Client: The target is tRNA threonylcarbamoyladenosine biosynthesis protein TsaE from a Paracoccaceae bacterium: MEMQNNRFDIGNQSSQNILDMACKISCKPTAGDVILLKGPIGSGKTFFARNFILESLKAYQLWDEVPSPSFSLIQVYDMIIPRICHVDLYRLSLRSEVLELGLDELYGDSITLIEWPDRLENRLPERYVQIEFSLDDHHENLRNLSILFVGPNWNHLSSLFGEIF

The starting binder is: MARAYVVRLKKSGELIDIEVVAKDLPRKDIYEHMKKERAKINNPDYDFLIEFRENGRLIQIFLL

Folding the sequences together gives this model.
Amino acid sequence: MEMQNNRFDIGNQSSQNILDMACKISCKPTAGDVILLKGPIGSGKTFFARNFILESLKAYQLWDEVPSPSFSLIQVYDMIIPRICHVDLYRLSLRSEVLELGLDELYGDSITLIEWPDRLENRLPERYVQIEFSLDDHHENLRNLSILFVGPNWNHLSSLFGEIF
Amino acid sequence: MARAYVVRLKKSGELIDIEVVAKDLPRKDIYEHMKKERAKINNPDYDFLIEFRENGRLIQIFLL
């Protein structure tokens, strides 16, 4: 058993496992938490993010109001408290476009989910949790996840991964 | 008050201007409305970033 308080590796995860994880985590973050979602196209990043948001919306009985913004760079769910910001940087091609996003105004009072966070380069916040999805070479429907907590005050999330995951 | 802004950029990423292009637009209609506005402009040197805000607070950003 590998015991690293800031890092967890979880193998052989089905889409149902990822959905369950997203739902189990969804009520735990607090304002200011940034969750980075890394991995190749089709690895489960968007699936995790959408199910995280949908589960959060169920607590407000608002699940029928989720937009389907396939082209959005930033989508704010201000009906949830604290609000959730879903950021997808896949389409960014130039660093100067990132500067126009105004991400700094969002972090303090939001839970922020960022897909393709490498596009931020030196604009990454100092405190975040990173979930990296990798494809299984032999089982196309399975994923391996690496979770890394960076910076202080993550016990509210890291304890979930120290139990079963 | 809901407003949609077009942020015009050169392909280099240099900011050209910001223009209010819609007011009181429902959130569900923003994308299709802005696609129509983009189609009116045929300038290959520009990229467009669309910001939607309600009461000054950011709600959505997308590229066209």
């Amino acid at each position: 058993m590998e015991m690293q308080n800031n890092r967890f590796d979880i193998g052989n995860q089905s889409s149902q496992n990822i959905l369950d994880m997203a739902c189990k985590i969804s009520c735990k973050p607090t304002a200011g938490d940034v969750i980075l979602l890394k991995g190749p196209i089709g690895s489960g990043k968007t699936f995790f993010a959408r199910n995280f948001i949908l589960e959060s919306l169920k607590a407000y009985q608002l699940w029928d109001e989720v937009p389907s913004p396939s082209f959005s760079l930033i989508q704010v769910y201000d009906m949830i408290i604290p609000r959730i910001c879903h950021v997808d940087l896949y389409r960014l091609s130039l660093r100067s476009e990132v500067l126009e996003l105004g991400l700094d105004e969002l972090y303090g009072d939001s839970i922020t989910l960022i897909e393709w966070p490498d596009r931020l380069e030196n604009r990454l916040p100092e405190r975040y949790v990173q979930i990296e999805f990798s494809l299984d070479d032999h089982h196309e429907n399975l994923r391996n996840l690496s979770i890394l907590f960076v910076g202080p005050n993550w016990n509210h999330l890291s304890s979930l991964f120290g139990e079963i995951f | 008050m809901a407003r949609a802004y077009v942020v015009r950029l050169k392909k280099s990423g240099e900011l050209i201007d910001i223009e209010v292009v819609a007011k009181d637009l429902p959130r569900k209609d923003i994308y299709e409305h802005m696609k129509k506005e983009r189609a009116k402009i045929n300038n290959p040197d520009y990229d467009f970033l669309i910001e939607f805000r309600e009461n000054g607070r950011l709600i959505q950003i997308f590229l066209l």

Consultant: Every structure and effect on binding here comes from computation, not experiment.

Client: The first mutant changes the binder's R to D at position 53, Q to E at 60 and F to Y at 62. I claim it's predicted to bind better than the start. Agree or disagree?

Consultant: Disagree; it's predicted to bind far worse, with no reliable pose. R53 forms a salt bridge with target E105, which aspartate would probably repel, and Q60 hydrogen-bonds to target S72 and Q75. The three effects can't be separated. The start remains the running best.

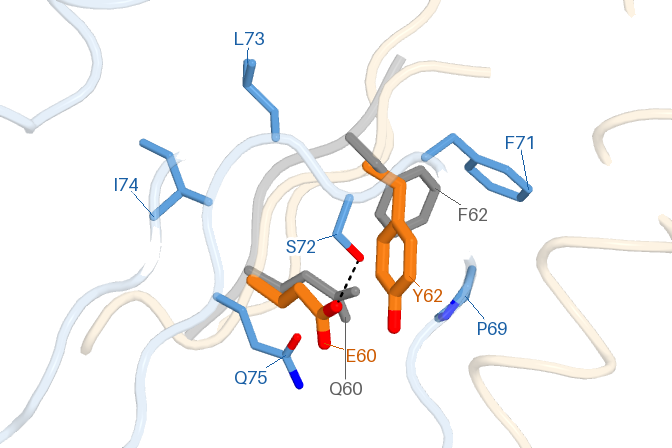
Q to E at position 60 and F to Y at 62 near target S72 and Q75, with old side chains gray, new ones orange and target residues blue. The close-ups each come from a single predicted structure, whose polar contacts are dashed; some don't hold up in repeat predictions, and the text doesn't count them.

Client: Which way does predicted affinity move with G to A at position 13, Y to E at 31 and R to N at 53?

Consultant: Downward, and the pose is uncertain. The mutant gives up the ring resting on target F71 and the charge pairing with target E105; either loss could matter.

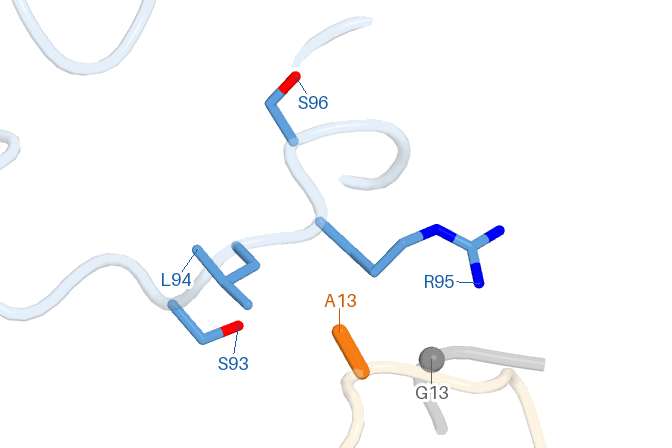
G to A at position 13, near target S93, L94 and R95.

Client: Tighter or looser after K to E at position 11, L to Q at 58 and I to V at 61?

Consultant: Looser, by prediction, with no dependable pose. Binder L58 lies against target L106, and binder I61 against target L73 and I74. Making one polar and the other smaller plausibly weakens this hydrophobic patch.

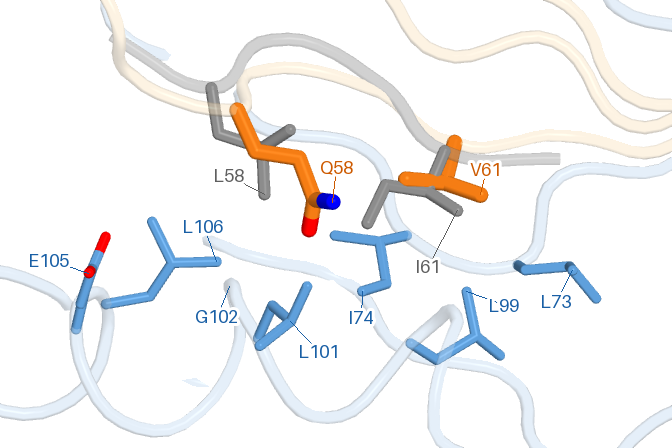
I to V at position 61 and L to Q at 58, near target L73, I74 and L106.

Client: Quick check on L to G at position 9, D to N at 47 and L to Y at 58: gain, loss or wash?

Consultant: A large predicted loss, without a trustworthy pose. Of these residues, only L58 holds a steady target contact. Tyrosine may be too bulky there, though glycine could also destabilize the binder's first strand.

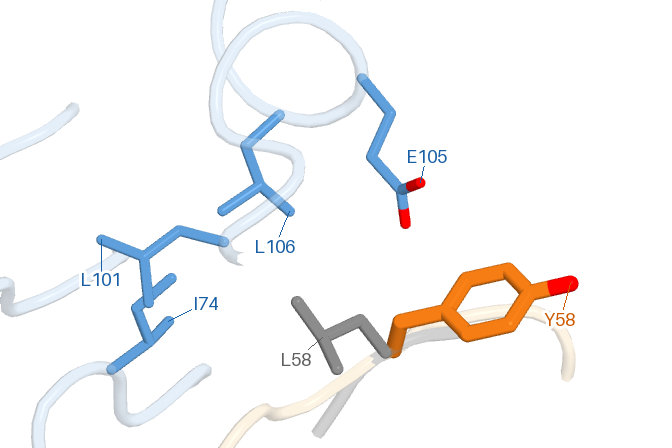
L to Y at position 58, overlaid on the earlier pose near target I74 and L106.

Client: Suppose we introduce D to E at position 47, E to A at 51 and L to K at 58. What happens?

Consultant: Predicted binding weakens greatly, and the pose is unresolved. Binder positions 47 and 51 have no lasting target contact, so I suspect the charged lysine replacing a leucine beside target L106.

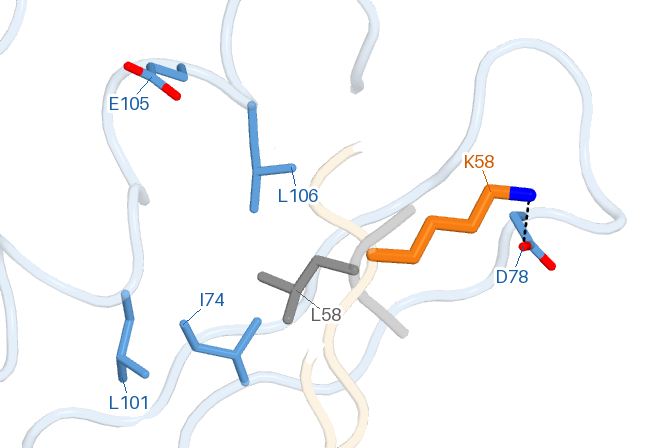
L to K at position 58, near target I74, E105 and L106.

Client: Claim: M to Y at position 34 beats the running best. Agree or disagree?

Consultant: Agree; it's predicted to bind far better and becomes the running best. In the binder's helix, M34 has no steady target contact, while Y34 just grazes target F71. A backbone hydrogen bond also appears between binder G13 and target E97. So light a touch hardly explains the gain; perhaps the ring helps seat the whole binder.

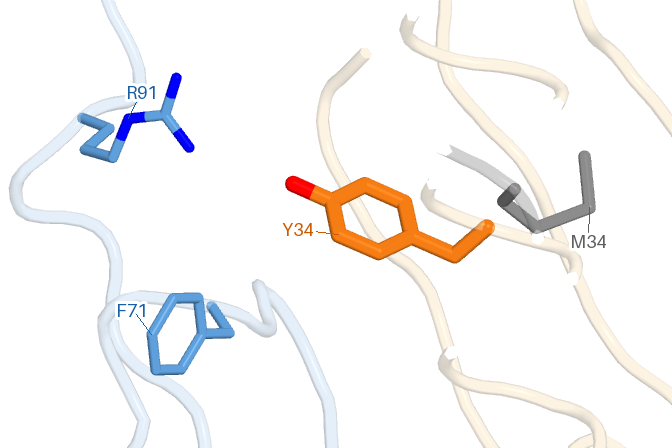
M to Y at position 34, near target F71 and R91.

Client: With Y34 kept, where does affinity go with L to K at position 15, R to H at 27 and L to N at 58?

Consultant: Sharply downward in the prediction, with no credible pose. Histidine likely forfeits R27's salt bridge to target D78, and asparagine is a poor substitute for L58 against target G102 and L106. Binder L15 bonds to target E97 through backbone, so its mutation is harder to judge.

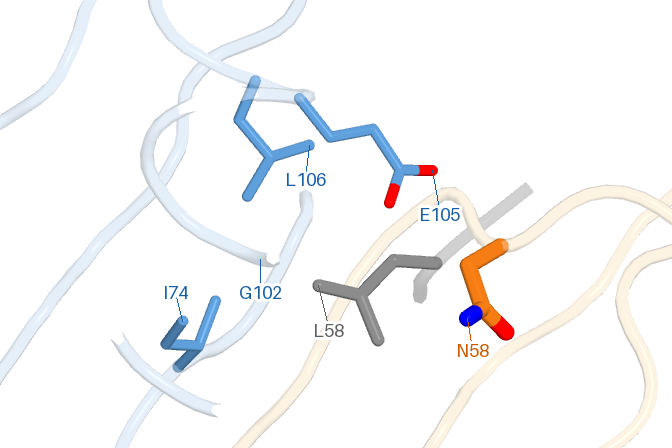
L to N at position 58, overlaid on the earlier pose near target G102 and L106.

Client: Tighter or looser after V to E at position 20?

Consultant: Far looser, as modelled. Neither residue steadily touches the target, yet binder G13, R27 and Q60 lose their bonds to target E97, D78 and S72 respectively, although L58 picks up target I74. A charge in the binder's second strand may disturb its fold.

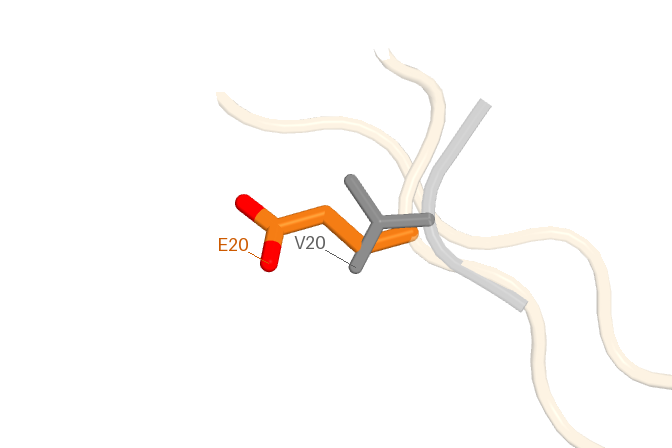
V to E at position 20, with no target residue close enough to draw.

Client: Gain, loss or wash for E to K at position 51, I to L at 59 and L to F at 63?

Consultant: A predicted loss. L59 keeps the backbone bond to target V76, but K51 no longer brushes target V98, and F63 gives up leucine's packing on target L73 and R91. The ring may fit poorly there. Binder V7 also loses target V98.

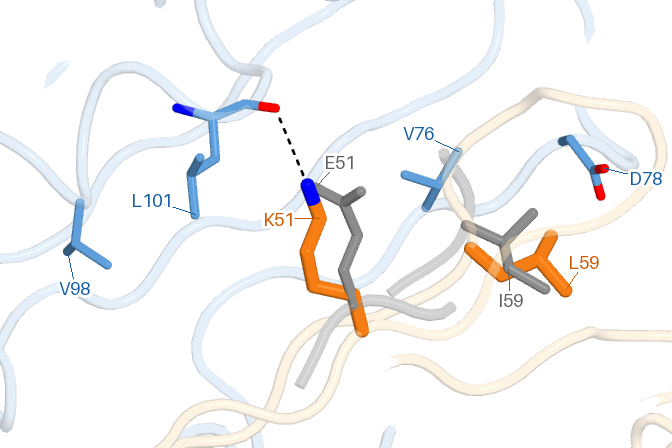
I to L at position 59 and E to K at 51, near target V76 and V98.

Client: Suppose we make E to I at position 51, I to L at 59 and Q to S at 60?

Consultant: Binding is predicted to improve, making this the running best. Isoleucine may suit hydrophobic target V98 better than glutamate, though the contact stays faint. L59 keeps its backbone bond, and binder L58 gains target I74. S60 still rests on target Q75 without glutamine's hydrogen bonds, so those seem dispensable, as does the lost bond from binder G13 to target E97. No single mutation can take the credit.

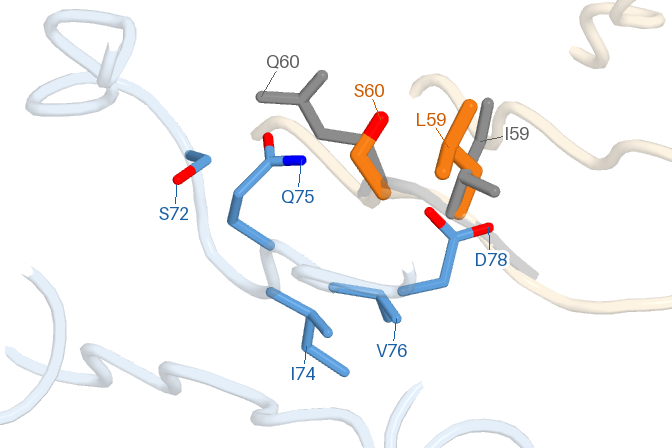
I to L at position 59 and Q to S at 60, near target Q75 and V76.

Client: Building on that, I claim I to V at position 16 binds better. Agree?

Consultant: Disagree; it's predicted to be about equal, so I16 stays. Neither side chain holds onto the target. Binder Y31 and F62 pick up target P69, to no evident benefit.

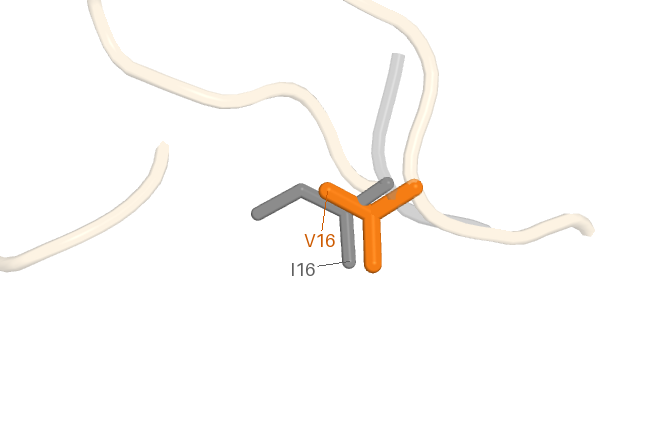
I to V at position 16, with no target residue within drawing range.

Client: Which direction does affinity take with L to E at position 63?

Consultant: Downward, in the model. Binder L63 packs against target R91; glutamate forms a salt bridge with it and touches target L73. That looks attractive, but stripping water from a charge beside a hydrophobic residue may cost more than the pairing returns.

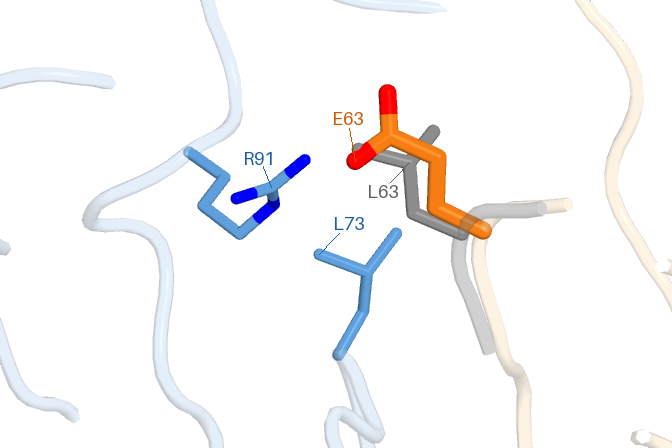
L to E at position 63, near target L73 and R91.

Client: Tighter or looser after H to L at position 33?

Consultant: Neither, really, by prediction. This position on the binder's helix makes no steady target contact with either residue. H33 stays.

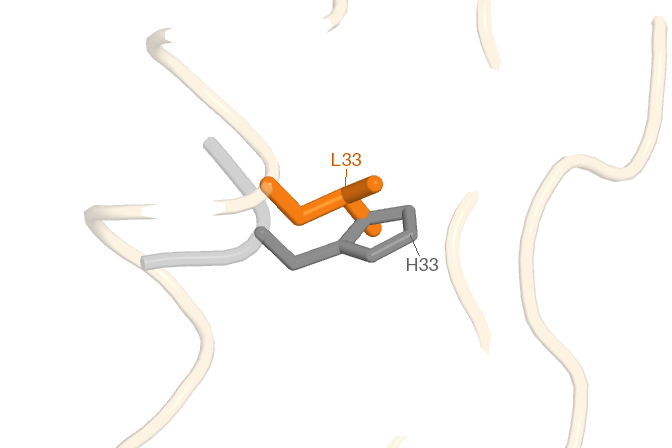
H to L at position 33, with no target residue near enough to show.

Client: Quick check on L to M at position 49, I to L at 50 and F to G at 62: gain, loss or wash?

Consultant: A predicted wash, so none is kept. M49 lies on target V98 as leucine does, and position 50 stays out of contact. Glycine gives up the ring's packing on target F71 and S72, but binder L63 gains a backbone bond to that F71, which may compensate.

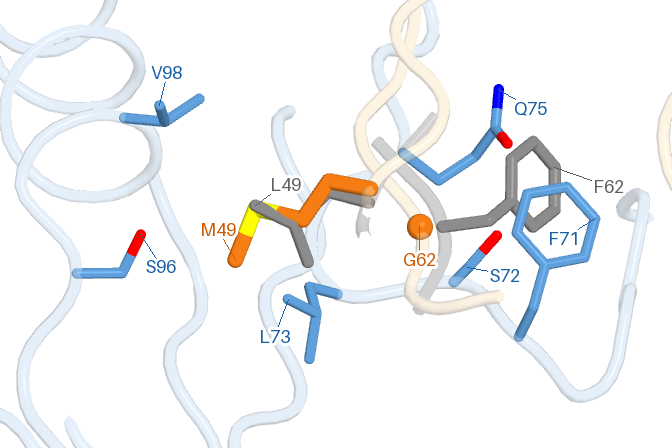
F to G at position 62 and L to M at 49, near target F71, S72 and V98.

Client: What would G to H at position 56 do?

Consultant: Little is predicted to change. Both residues in this binder loop only skim target E105, so the larger side chain seems to add nothing. G56 stays.

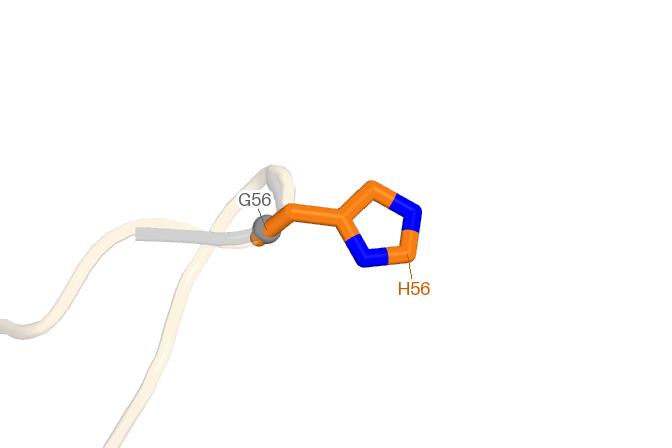
G to H at position 56, with no target residue close enough to appear.

Client: Claim: K to V at position 11, L to I at 49 and L to H at 59 improve on the running best. Agree?

Consultant: Disagree; predicted binding is worse. H59 preserves the backbone bond to target V76, and position 11 remains peripheral. But I49 scarcely reaches target V98, and binder F62 slips off target F71. The thinner packing may be responsible.

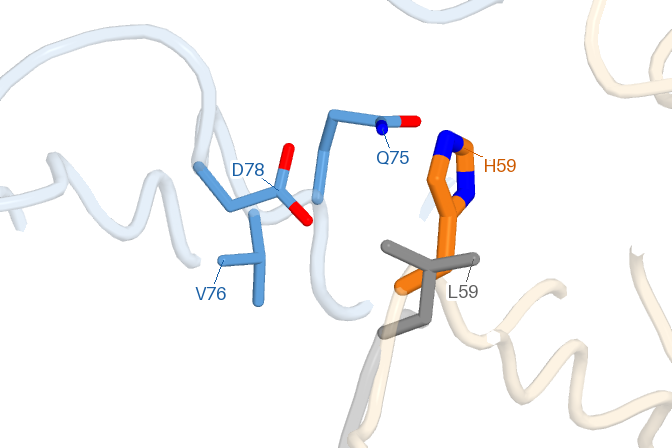
L to H at position 59, near target Q75, V76 and D78.

Client: Which way does affinity move with R to K at position 38, D to E at 47 and L to M at 49?

Consultant: Upward, as computed, and this becomes the running best. Binder R38 sits close to target R91, and K38 stays clear, probably easing repulsion. M49 reaches target L73 as well as V98, while E47 brushes target S93. Methionine brought no net gain in its earlier combination, so I can't credit it alone.

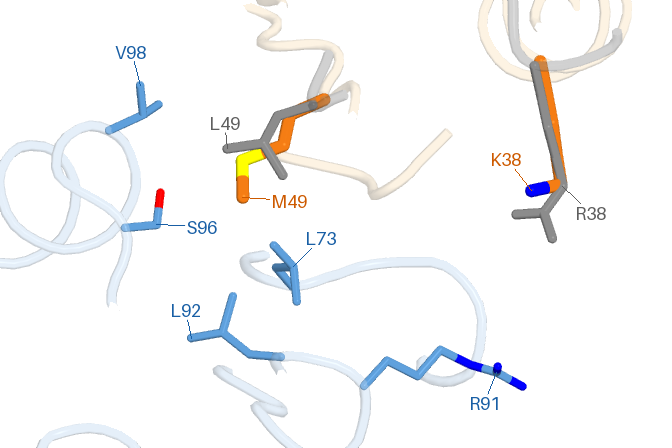
L to M at position 49 and R to K at 38, near target L73, R91 and V98.

Client: From there, tighter or looser after Y to K at position 34, R to Y at 57 and L to K at 59?

Consultant: Much looser, by prediction. K59 adds a salt bridge to target D78 and another hydrogen bond to target V76. But Y57 loses arginine's salt bridge to target D109, and binder I51 comes off target V98. K34 also removes the tyrosine that helped so much, which I suspect matters.

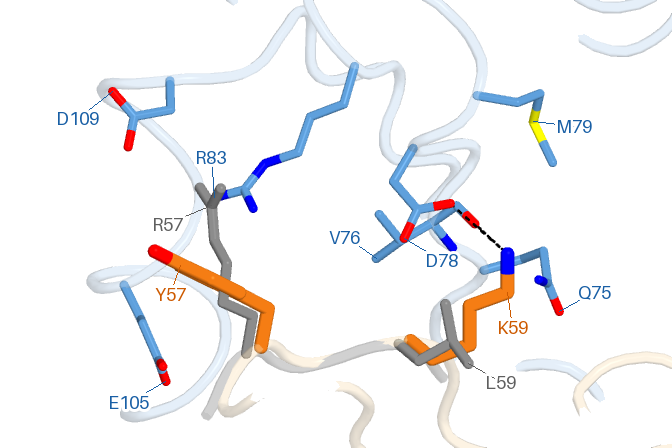
L to K at position 59 and R to Y at 57, near target V76, D78 and D109.

Client: Gain, loss or wash for L to F at position 9, L to W at 15 and I to T at 61?

Consultant: A large predicted loss, with no convincing pose. Threonine is smaller and more polar than I61, which lies on target L73 and I74. The bulky rings might also crowd the region around target E97 and V98.

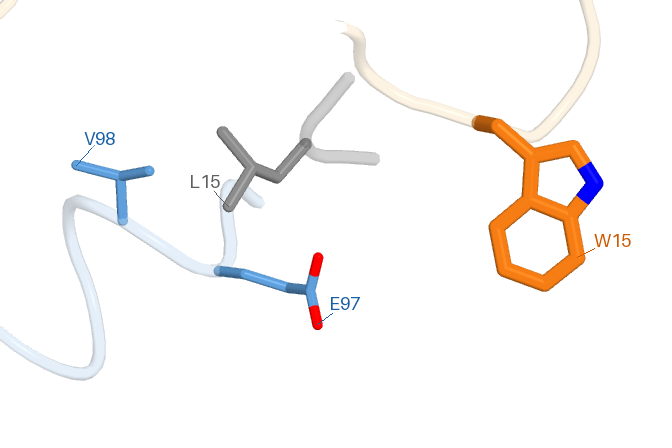
L to W at position 15, overlaid on the earlier pose near target E97 and V98.

Client: Which design comes out best?

Consultant: It carries Y34, K38, E47, M49, I51, L59 and S60, and is predicted to bind far better than the start, with a confidently modelled interface: MARAYVVRLKKSGELIDIEVVAKDLPRKDIYEHYKKEKAKINNPDYEFMIIFRENGRLLSIFLL

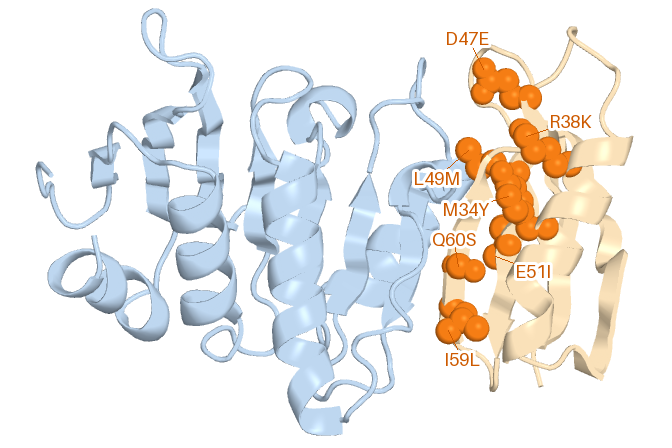
The final complex, with the target pale blue, the binder pale orange and side chains differing from the start as orange spheres.

Client: So what does this target want from a binder?

Consultant: The predictions favor a strand paired with the target's, with binder positions 59 and 61 bonding through backbone to target L73, I74 and V76. They favor aliphatic side chains alongside: L58 against target I74, G102 and L106, I61 against target L73 and I74, and L63 against target L73 and R91. Binder V7, M49 and I51 cover target V98, and a small serine suffices at position 60.

Near target F71 they favor tyrosines at binder positions 31 and 34, the latter being the only isolated gain. Binder R27, R53 and R57 supply positive partners for target D78, E105 and D109, though their individual worth is untested.

They disfavor glutamate at binder position 20 or 63, even when it makes a salt bridge at 63. Replacing L58, I61 or R53 also looks risky, although those mutations always came with others.